The target is a GNAT family N-acetyltransferase from the Terrabacteria group, possibly one domain of a longer protein: MKLEEIRERTPALLAKLVEVWEASVKATHHFLTEGERERIKTYVPLALQQVERLLAAWETPGKPLGFLGVSGDCLEMLFLSPQARCKGLGQRMLQRAIDEYGVTRLTVNQQNPQAVGFYRHMGFQITGSSPTDEQGGPYPLYAMSLPQGAPSPEGTSEKN

The starting design is a 64-residue minibinder: MPLPEDPADLGYVLMQLAELVARNPRQERFTATNRAGRPVTVSRETALREIFRAVREGYRFGEQ

Co-folded model of the target and the binder:
């Protein structure tokens, strides 16, 4: 198994990652209808092309097990094939994104408690929630963030 | 005017925005037409954020 930041996002590579996305969401996003999943699938190649950093995990050359995408300090995507789950791969990928890409925040669907638990295990804390997207968005979300290091010292800093 | 929670209308605009973003890599603002025929203009950043959100979390599309 090899983690690799993708330098050249060829159509053939992206098509393999779309397959990982599809298998992952079929196994984890039971709240989506087949029609909804097929509509979202048409956007996945664009998302893979446009995210600033794209990290893939390979079992062997040409066989992806998962990927994540980062823009700014935000984890935009993290998807694992079903057969790669529960083997520490997600933790290794996310830890690398935290350490090397500076990820500090994400959002996650409240209806995906396994993902919420995983992000809490990785040190993220819920910092906000939207029980229903008031702008007509698709699902209730948690906002989650990493703490930025030690708490600020209680203040004796200057100026009394 | 329709409520902000019309999933078919939002899905209609999002699909137009995705095509515009894909075809126009240097463009910073995009205008799509909603189902009522009115313009919806967004920044590239906003369009990408909605696309990433849909890919990550799912999106409710109404009856097609």
């Amino acid at each position: 198994m090899k983690l690799e930041e993708i330098r050249e996002r060829t159509p053939a590579l992206l098509a393999k990652l779309v397959e990982v996305w599809e298998a992952s969401v079929k196994a984890t996003h039971h709240f989506l209808t087949e029609g909804e999943r097929e509509r979202i699938k048409t956007y996945v190649p664009l998302a893979l092309q446009q995210v600033e950093r794209l990290l893939a995990a390979w079992e062997t050359p040409g066989k992806p097990l998962g990927f994540l995408g980062v823009s700014g300090d935000c984890l935009e995507m993290l998807f694992l094939s079903p057969q790669a789950r529960c083997k520490g791969l997600g933790q290794r990928m996310l830890q690398r994104a935290i350490d090397e890409y500076g990820v500090t925040r994400l959002t996650v669907n409240q209806q995906n408690p396994q993902a919420v638990g995983f992000y809490r295990h990785m040190g993220f804390q819920i910092t906000g929630s939207s029980p229903t997207d008031e702008q007509g968005g698709p699902y209730p979300l948690y906002a989650m963030s990493l703490p930025q290091g030690a708490p600020s010292p209680e203040g004796t800093s200057e100026k009394n | 005017m329709p409520l902000p929670e019309d999933p078919a209308d939002l899905g209609y605009v999002l699909m137009q925005l995705a095509e515009l973003v894909a075809r126009n890599p240097r463009q910073e603002r995009f205008t799509a037409t909603n189902r009522a025929g009115r313009p919806v203009t967004v920044s590239r950043e906003t369009a990408l954020r909605e696309i990433f959100r849909a890919v990550r979390e799912g999106y409710r599309f109404g009856e097609q």

The site has a helical side, where target Ile40, Tyr43, Leu46 and Ala47 offer a largely nonpolar surface. Strands contribute Glu76, Met77 and Thr107, and a loop runs from Asp133 to Tyr139. The binder lays its first helix against Tyr43 and Leu46, while its second helix and the following loop reach across the site.

All structures and binding effects here are computational predictions, with no experiments behind them. Each variant is compared with the parent sequence, the best design up to that point.

## Variant 1

With E5T and F61L, predicted affinity is essentially unchanged, and the parent sequence stays. Binder position 5 only grazes the target with either side chain. Binder Phe61 lies against target Glu36, Arg39, Ile40 and Tyr43, whereas the smaller leucine finds no lasting contact. The ring therefore seems dispensable, though new packing between binder Leu10 and target Pro138 may compensate.

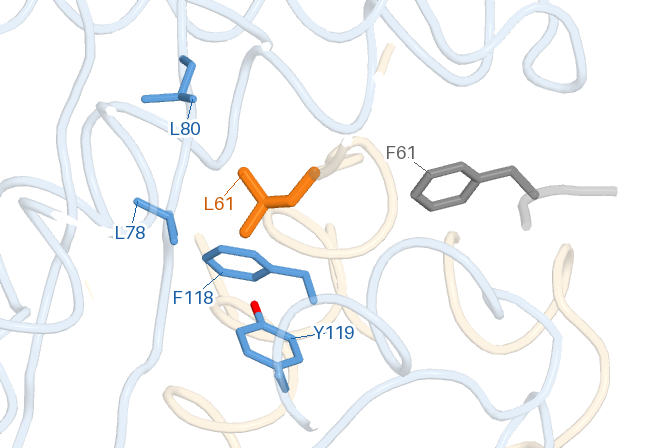
F61L with the old binder laid onto the new pose, showing the old side chain in gray, the new in orange, and target Leu78, Leu80, Phe118 and Tyr119 in blue. Each close-up shows one of several predicted models, with close polar atoms joined by dashes; the text follows the consensus of the predictions, so the two can differ.

## Variant 2

L10F and R56L together are predicted to bind far worse and are dropped. In the parent sequence, binder Leu10 has no steady partner, but Arg56 forms a salt bridge with target Glu76 and hydrogen bonds with Thr107 and the Glu76 backbone. Leucine's side chain can do none of this, making R56L the likelier cause. The model cannot place this variant with confidence.

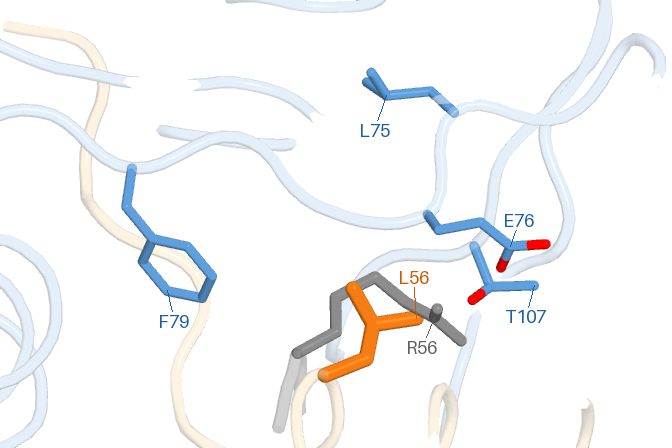
R56L near target Leu75, Glu76, Phe79 and Thr107.

## Variant 3

Combining V21I, Y59R and F61L leaves the modelled interaction about as strong as before, so none is kept. Binder Ile21 extends from target Leu46 to Gln50. Binder position 59 trades target Pro138 for packing and a backbone hydrogen bond with Tyr139, while Leu61 keeps only target Tyr43. The gains and losses may simply cancel.

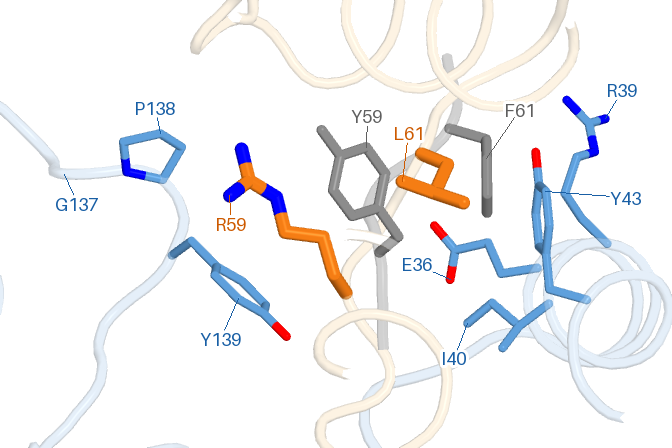
Y59R and F61L with target Arg39, Tyr43, Pro138 and Tyr139.

## Variant 4

The variant carrying F52S, Y59F and F61Y is less likely to bind, by the model, and is set aside. Binder Phe52 normally covers target Ala47, Gln50, Val51 and Glu76, a patch the small, polar serine fails to hold. The binder adopts a different pose, with Phe59 taking over much of that patch and Tyr61 moving toward target His29 and Leu32. The patch appears to attract an aromatic ring, even a distant one.

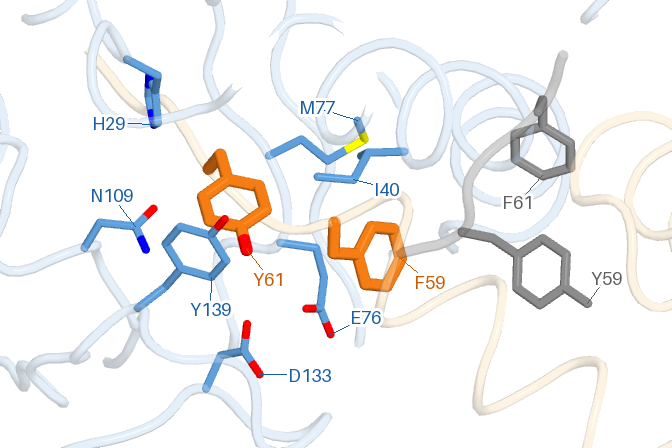
F61Y and Y59F, with the old binder laid onto the new pose, near target His29, Ile40, Glu76 and Met77.

## Variant 5

Y12D with V21N is computed to be unfavorable, and the parent sequence stands. Binder Asp12 gains a salt bridge to target Arg39, where tyrosine had no steady contact. Binder Asn21 still touches target Leu46, but now sets a polar amide against a hydrocarbon side chain. That mismatch may outweigh an ion pair competing with water.

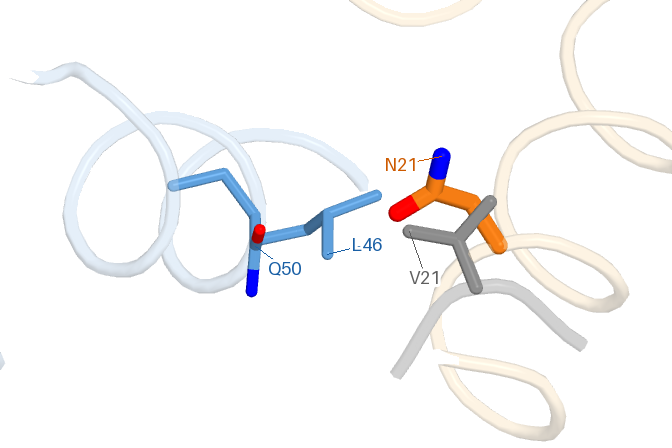
V21N beside target Leu46 and Gln50.

## Variant 6

Predicted affinity falls with L10I, L14I and E57L, which are discarded. The isoleucines change little: binder position 10 remains free and position 14 still rests on target Tyr43. Binder Glu57, however, lies along target Val108 and Leu141 and hydrogen-bonds to the Asn109 backbone. Its leucine replacement meets target Ile40 instead, in a shifted pose, suggesting that a nonpolar residue here seats the helix differently.

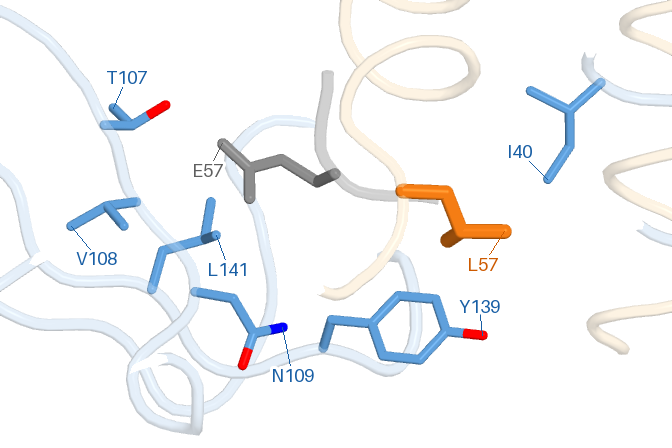
E57L with target Ile40, Val108, Asn109 and Leu141.

## Variant 7

R53W and E57W make the modelled interaction much weaker, and neither is retained. Binder Trp53 packs against target Asp133, Glu134 and Leu141, more than arginine managed, but Trp57 only brushes target His29 and Phe31. The pose shifts and binder Arg56 loses its salt bridge to target Glu76. The two bulky rings probably displace the helix.

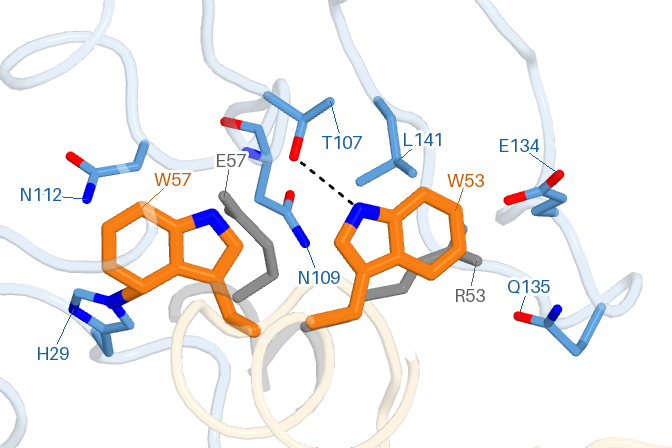
E57W and R53W among target His29, Asn109, Glu134 and Leu141.

## Variant 8

A binder with L10V, L14K and R53Y is predicted to bind worse and goes no further. Binder Lys14 leaves the target Tyr43 ring that leucine covered and joins Val10 at target Gln135, while Tyr53 settles on target Leu141. In the shifted pose, binder Arg44 loses its hydrogen bond to target Gln50. Losing the nonpolar cover on Tyr43 is one plausible cause.

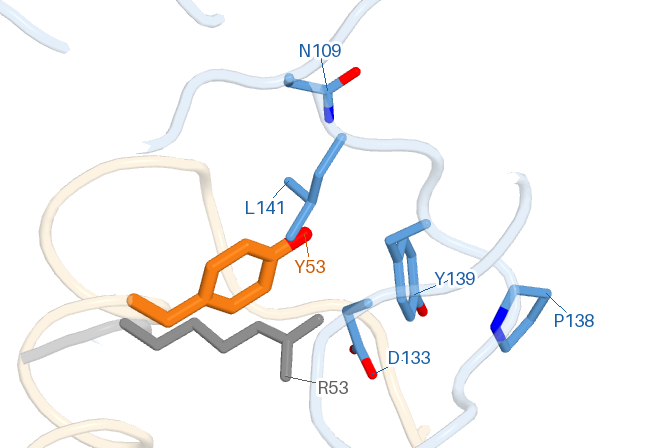
R53Y near target Asp133, Pro138 and Leu141.

## Variant 9

For E5A and R56L, predicted affinity drops sharply, so the parent sequence remains. No reliable pose emerges. Binder Glu5 hardly meets the target, and variant 1 tolerated a change there. R56L has now given the same result with different companions, which strongly suggests that the arginine's polar bonds help anchor the binder.

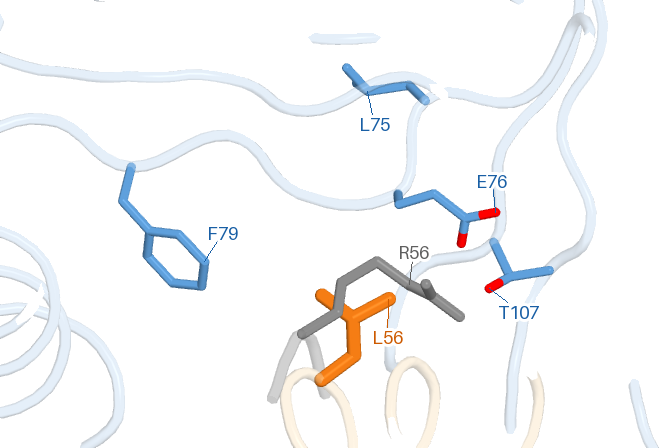
R56L with target Glu76, Phe79 and Thr107.

## Variant 10

L10F, Y59R and F61L are predicted to bind better, and this variant becomes the parent sequence. Binder Arg59 forms a salt bridge with target Asp133 and a hydrogen bond with Gln135, a good match for this acidic loop. Binder Phe10 also packs on Gln135, and Leu61 rests on target Arg39 and Tyr43. Variant 3 had Y59R and F61L without the salt bridge or a gain, so Phe10 may help position the binder against the loop.

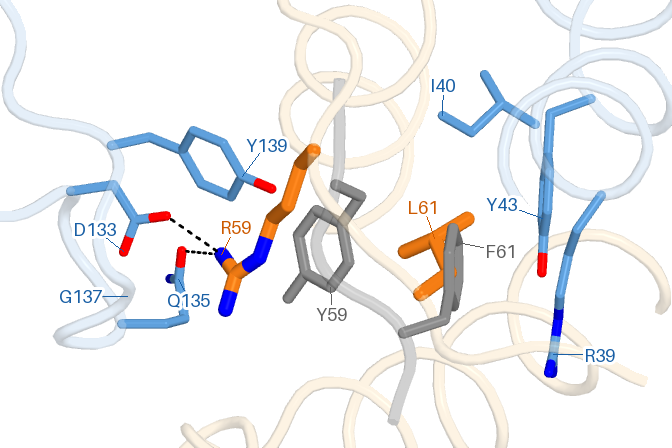
Y59R and F61L with target Arg39, Tyr43, Asp133 and Gln135.

## Variant 11

The pair V55L and R56H is computed to be strongly unfavorable and is left behind. Binder Val55 nestles among target Trp21, Tyr43, Val44, Ala47 and Met77. Leucine keeps the backbone hydrogen bond to Trp21 but stops packing on Trp21 and Tyr43, reaching Phe79 instead. Binder His56 lies on target Met77 and Phe79 without any of arginine's polar bonds, presumably because it is shorter and mostly uncharged.

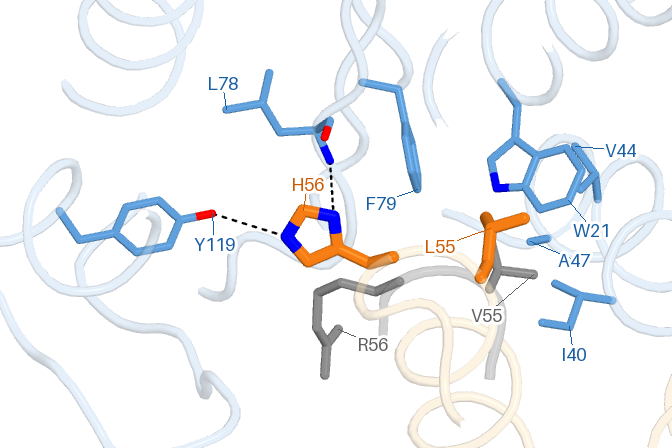
V55L and R56H near target Trp21, Val44, Ala47 and Phe79.

## Variant 12

With E57N, G58F and R59T, the binder is far less likely to bind, by the model, and the parent sequence is unchanged. Binder Asn57 hydrogen-bonds to target Thr107 and Asn109, and Phe58 packs against target His29, Leu32, Ile40 and Tyr139. But the pose shifts, and binder Thr59 lets go of target Asp133 and Gln135. The added packing apparently cannot make up for what is disturbed.

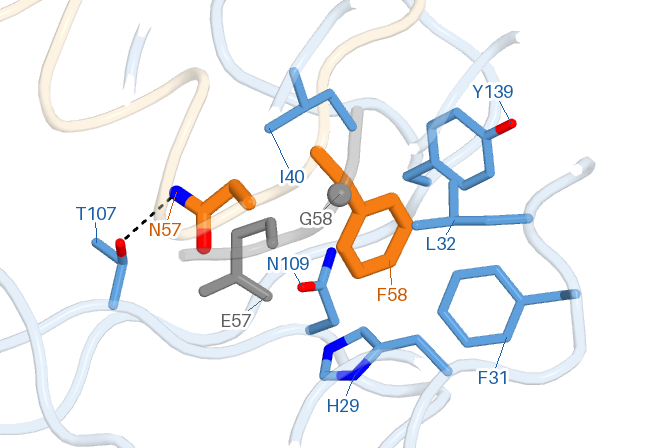
E57N and G58F with target His29, Ile40, Thr107 and Asn109.

## Variant 13

E57Q and R59F weaken the modelled interaction greatly and are not kept. Binder Gln57 loses glutamate's hydrogen bond to the target Asn109 backbone. Binder Phe59 cannot pair with target Asp133 and, in a shifted pose, lodges near target Trp21, Val25 and Phe79. As in variant 12, charges vanish at both positions, so their effects cannot be separated.

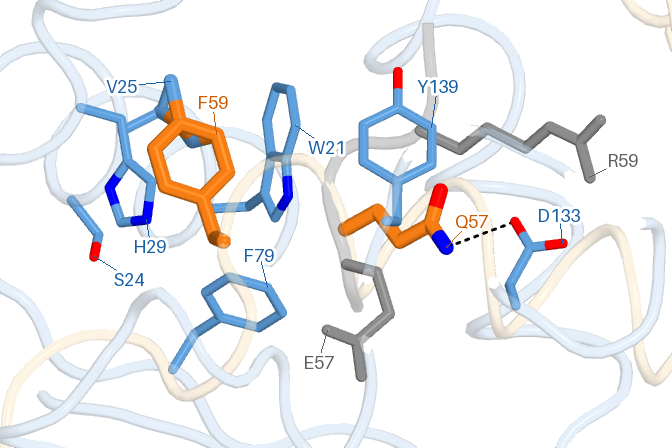
R59F and E57Q, with the old binder laid onto the new pose, near target Trp21, Phe79, Asp133 and Tyr139.

## Variant 14

Predicted affinity rises with V21I and E50A, and both enter the parent sequence. Binder Ile21 touches target Leu46 and Gln50, just as valine does. Binder Glu50 hydrogen-bonds to target Gln135 but sits close to the like-charged Glu134, and alanine removes both the bond and the repulsion. Binder Arg49 also gains a salt bridge to target Glu76. Relief of the repulsion is the more apparent explanation, though neither mutation is tried alone.

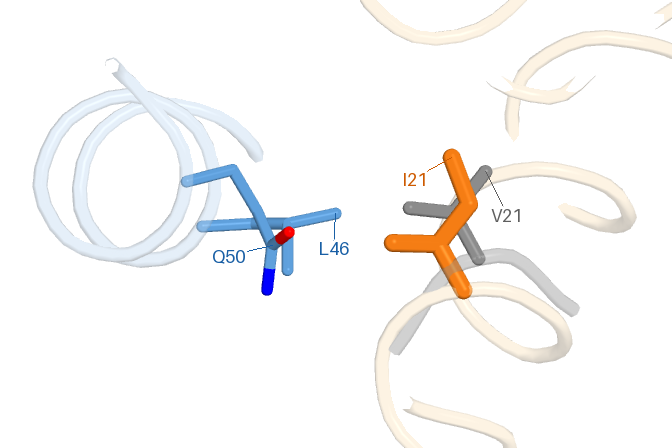
V21I beside target Leu46 and Gln50.

## Variant 15

The combination of G11Y, R53Y and G58M is predicted to bind much worse and is dropped. Binder Tyr11 reaches target Tyr43, and Met58 fills space around target Trp21, Val25 and His29. Binder Tyr53 swaps arginine's salt bridge with target Glu134 for a hydrogen bond to Asp133. Meanwhile, binder Arg56 loses its backbone hydrogen bond to His29, so a side chain at position 58 may crowd its neighbors.

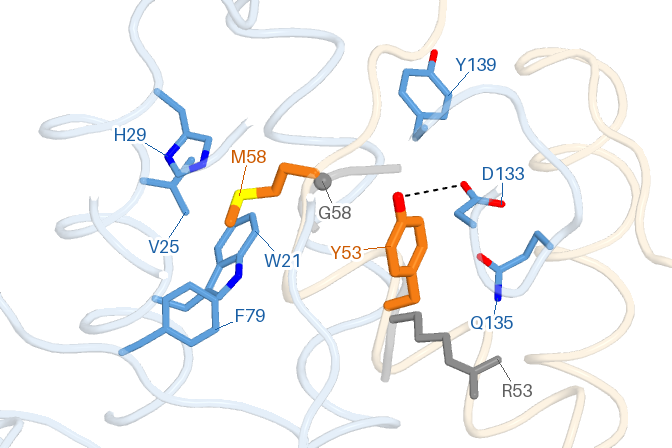
G58M and R53Y with target Trp21, Val25, His29 and Asp133.

## Variant 16

I51A, R56Y and G58F send predicted affinity steeply down, leaving the parent sequence in place. The pose is too uncertain to read new contacts from. The mutations trim binder Ile51, which rests on target Ala47, remove the arginine that pairs with target Glu76, and put a ring in place of binder Gly58. Any of these could contribute.

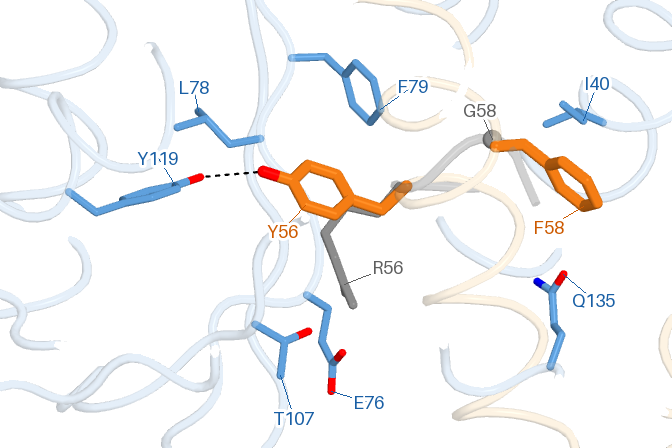
R56Y and G58F near target Ile40, Glu76, Phe79 and Thr107.

## Variant 17

The modelled interaction gets far weaker with L14R and Q64G, and both are discarded. Binder Gln64 only skims target Arg39, so suspicion falls on Arg14. It still touches target Tyr43, but binder Met15 loses its backbone hydrogen bond to that tyrosine, and Val55 and Arg56 loosen from target Trp21 and His29. A long, charged side chain may seat the helix less well than leucine.

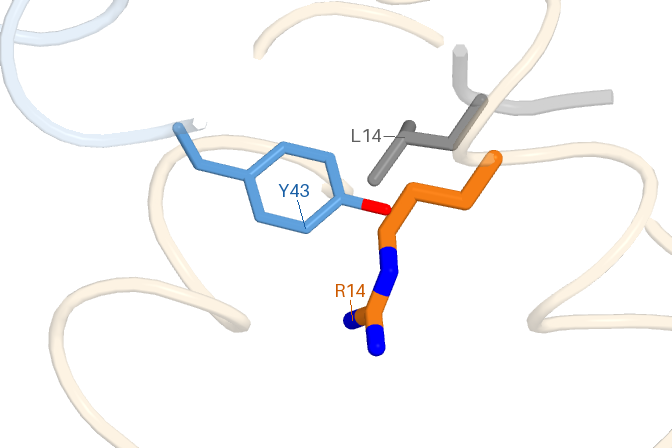
L14R against target Tyr43.

## Variant 18

A54V with E57D is computed to be favorable and gives a new parent sequence. Binder Val54 packs on target Ile40, which alanine scarcely reaches. Binder Asp57 keeps the negative charge but gives up target Asn109 and Leu141, so those contacts seem dispensable. Binder Arg53 gains a salt bridge to target Glu76, and Phe52 adds target Met77. A snugger nonpolar fit could explain the gain, but the mutations are only seen together.

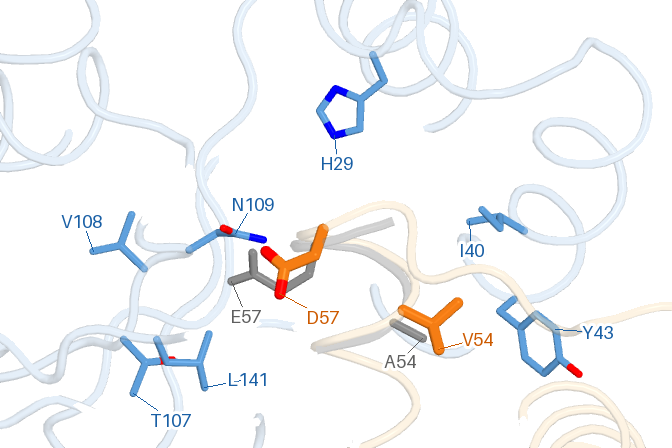
E57D and A54V with target His29, Ile40, Asn109 and Leu141.

## Variant 19

F10L, F52L and R59K make the binder much less likely to bind, by the model, and are not adopted. Binder Lys59 preserves the salt bridge to target Asp133, and position 10 loses only a glancing touch on target Gln135. Binder Leu52 keeps target Ala47 but no longer covers Val51, Glu76 or Met77, and Arg53 loses its bridge to Glu76. Losing the broad ring at position 52 is the likeliest cause.

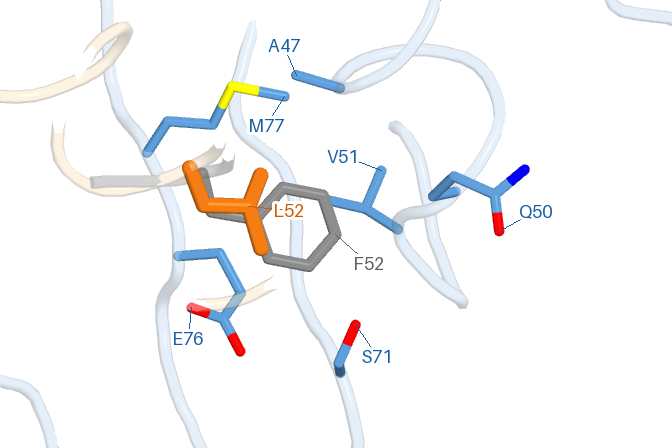
F52L with target Ala47, Val51, Glu76 and Met77.

## What the target wants

The best design is variant 18, which carries L10F, V21I, E50A, A54V, E57D, Y59R and F61L: MPLPEDPADFGYVLMQLAELIARNPRQERFTATNRAGRPVTVSRETALRAIFRVVRDGRRLGEQ

It is predicted to bind far better than the starting design, and its modelled interface is confident.

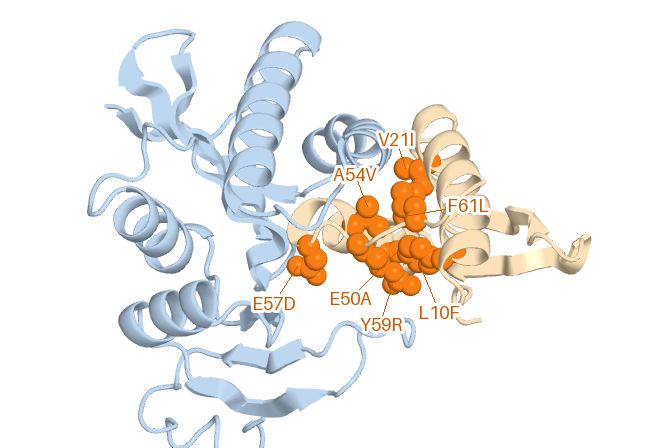
The final complex, with the target in pale blue, the binder in pale orange, and side chains that differ from the start as orange spheres.

On the target's helical side, the predictions favor well-fitted nonpolar side chains. Binder Leu14 and Leu61 rest on target Tyr43, Ile21 on Leu46, Val54 on Ile40, and Val55 among Trp21, Tyr43, Val44 and Ala47. Binder position 52 appears to need an aromatic ring to span target Ala47, Val51 and Met77.

Toward the strands and the acidic loop, they favor positive charge. Binder Arg53 pairs with target Glu76 and Glu134, and Arg59 with Asp133. Binder Arg56 hydrogen-bonds to target Thr107 in the final design, and every variant replacing it is predicted to bind far worse. Binder position 50 does better small and neutral near target Glu134. Position 57 does best as an acid, although the contacts do not explain why.

The predictions argue against charge at binder position 14, a polar residue at 21, a smaller residue at 52, aromatic rings at 53 or 56, and bulk in place of Gly58. These mutations all came in combinations, so each warning is an inference. Across the variants, large side chains often add contacts while predicted affinity falls, and the gains come with modest changes in fit and better-matched charges.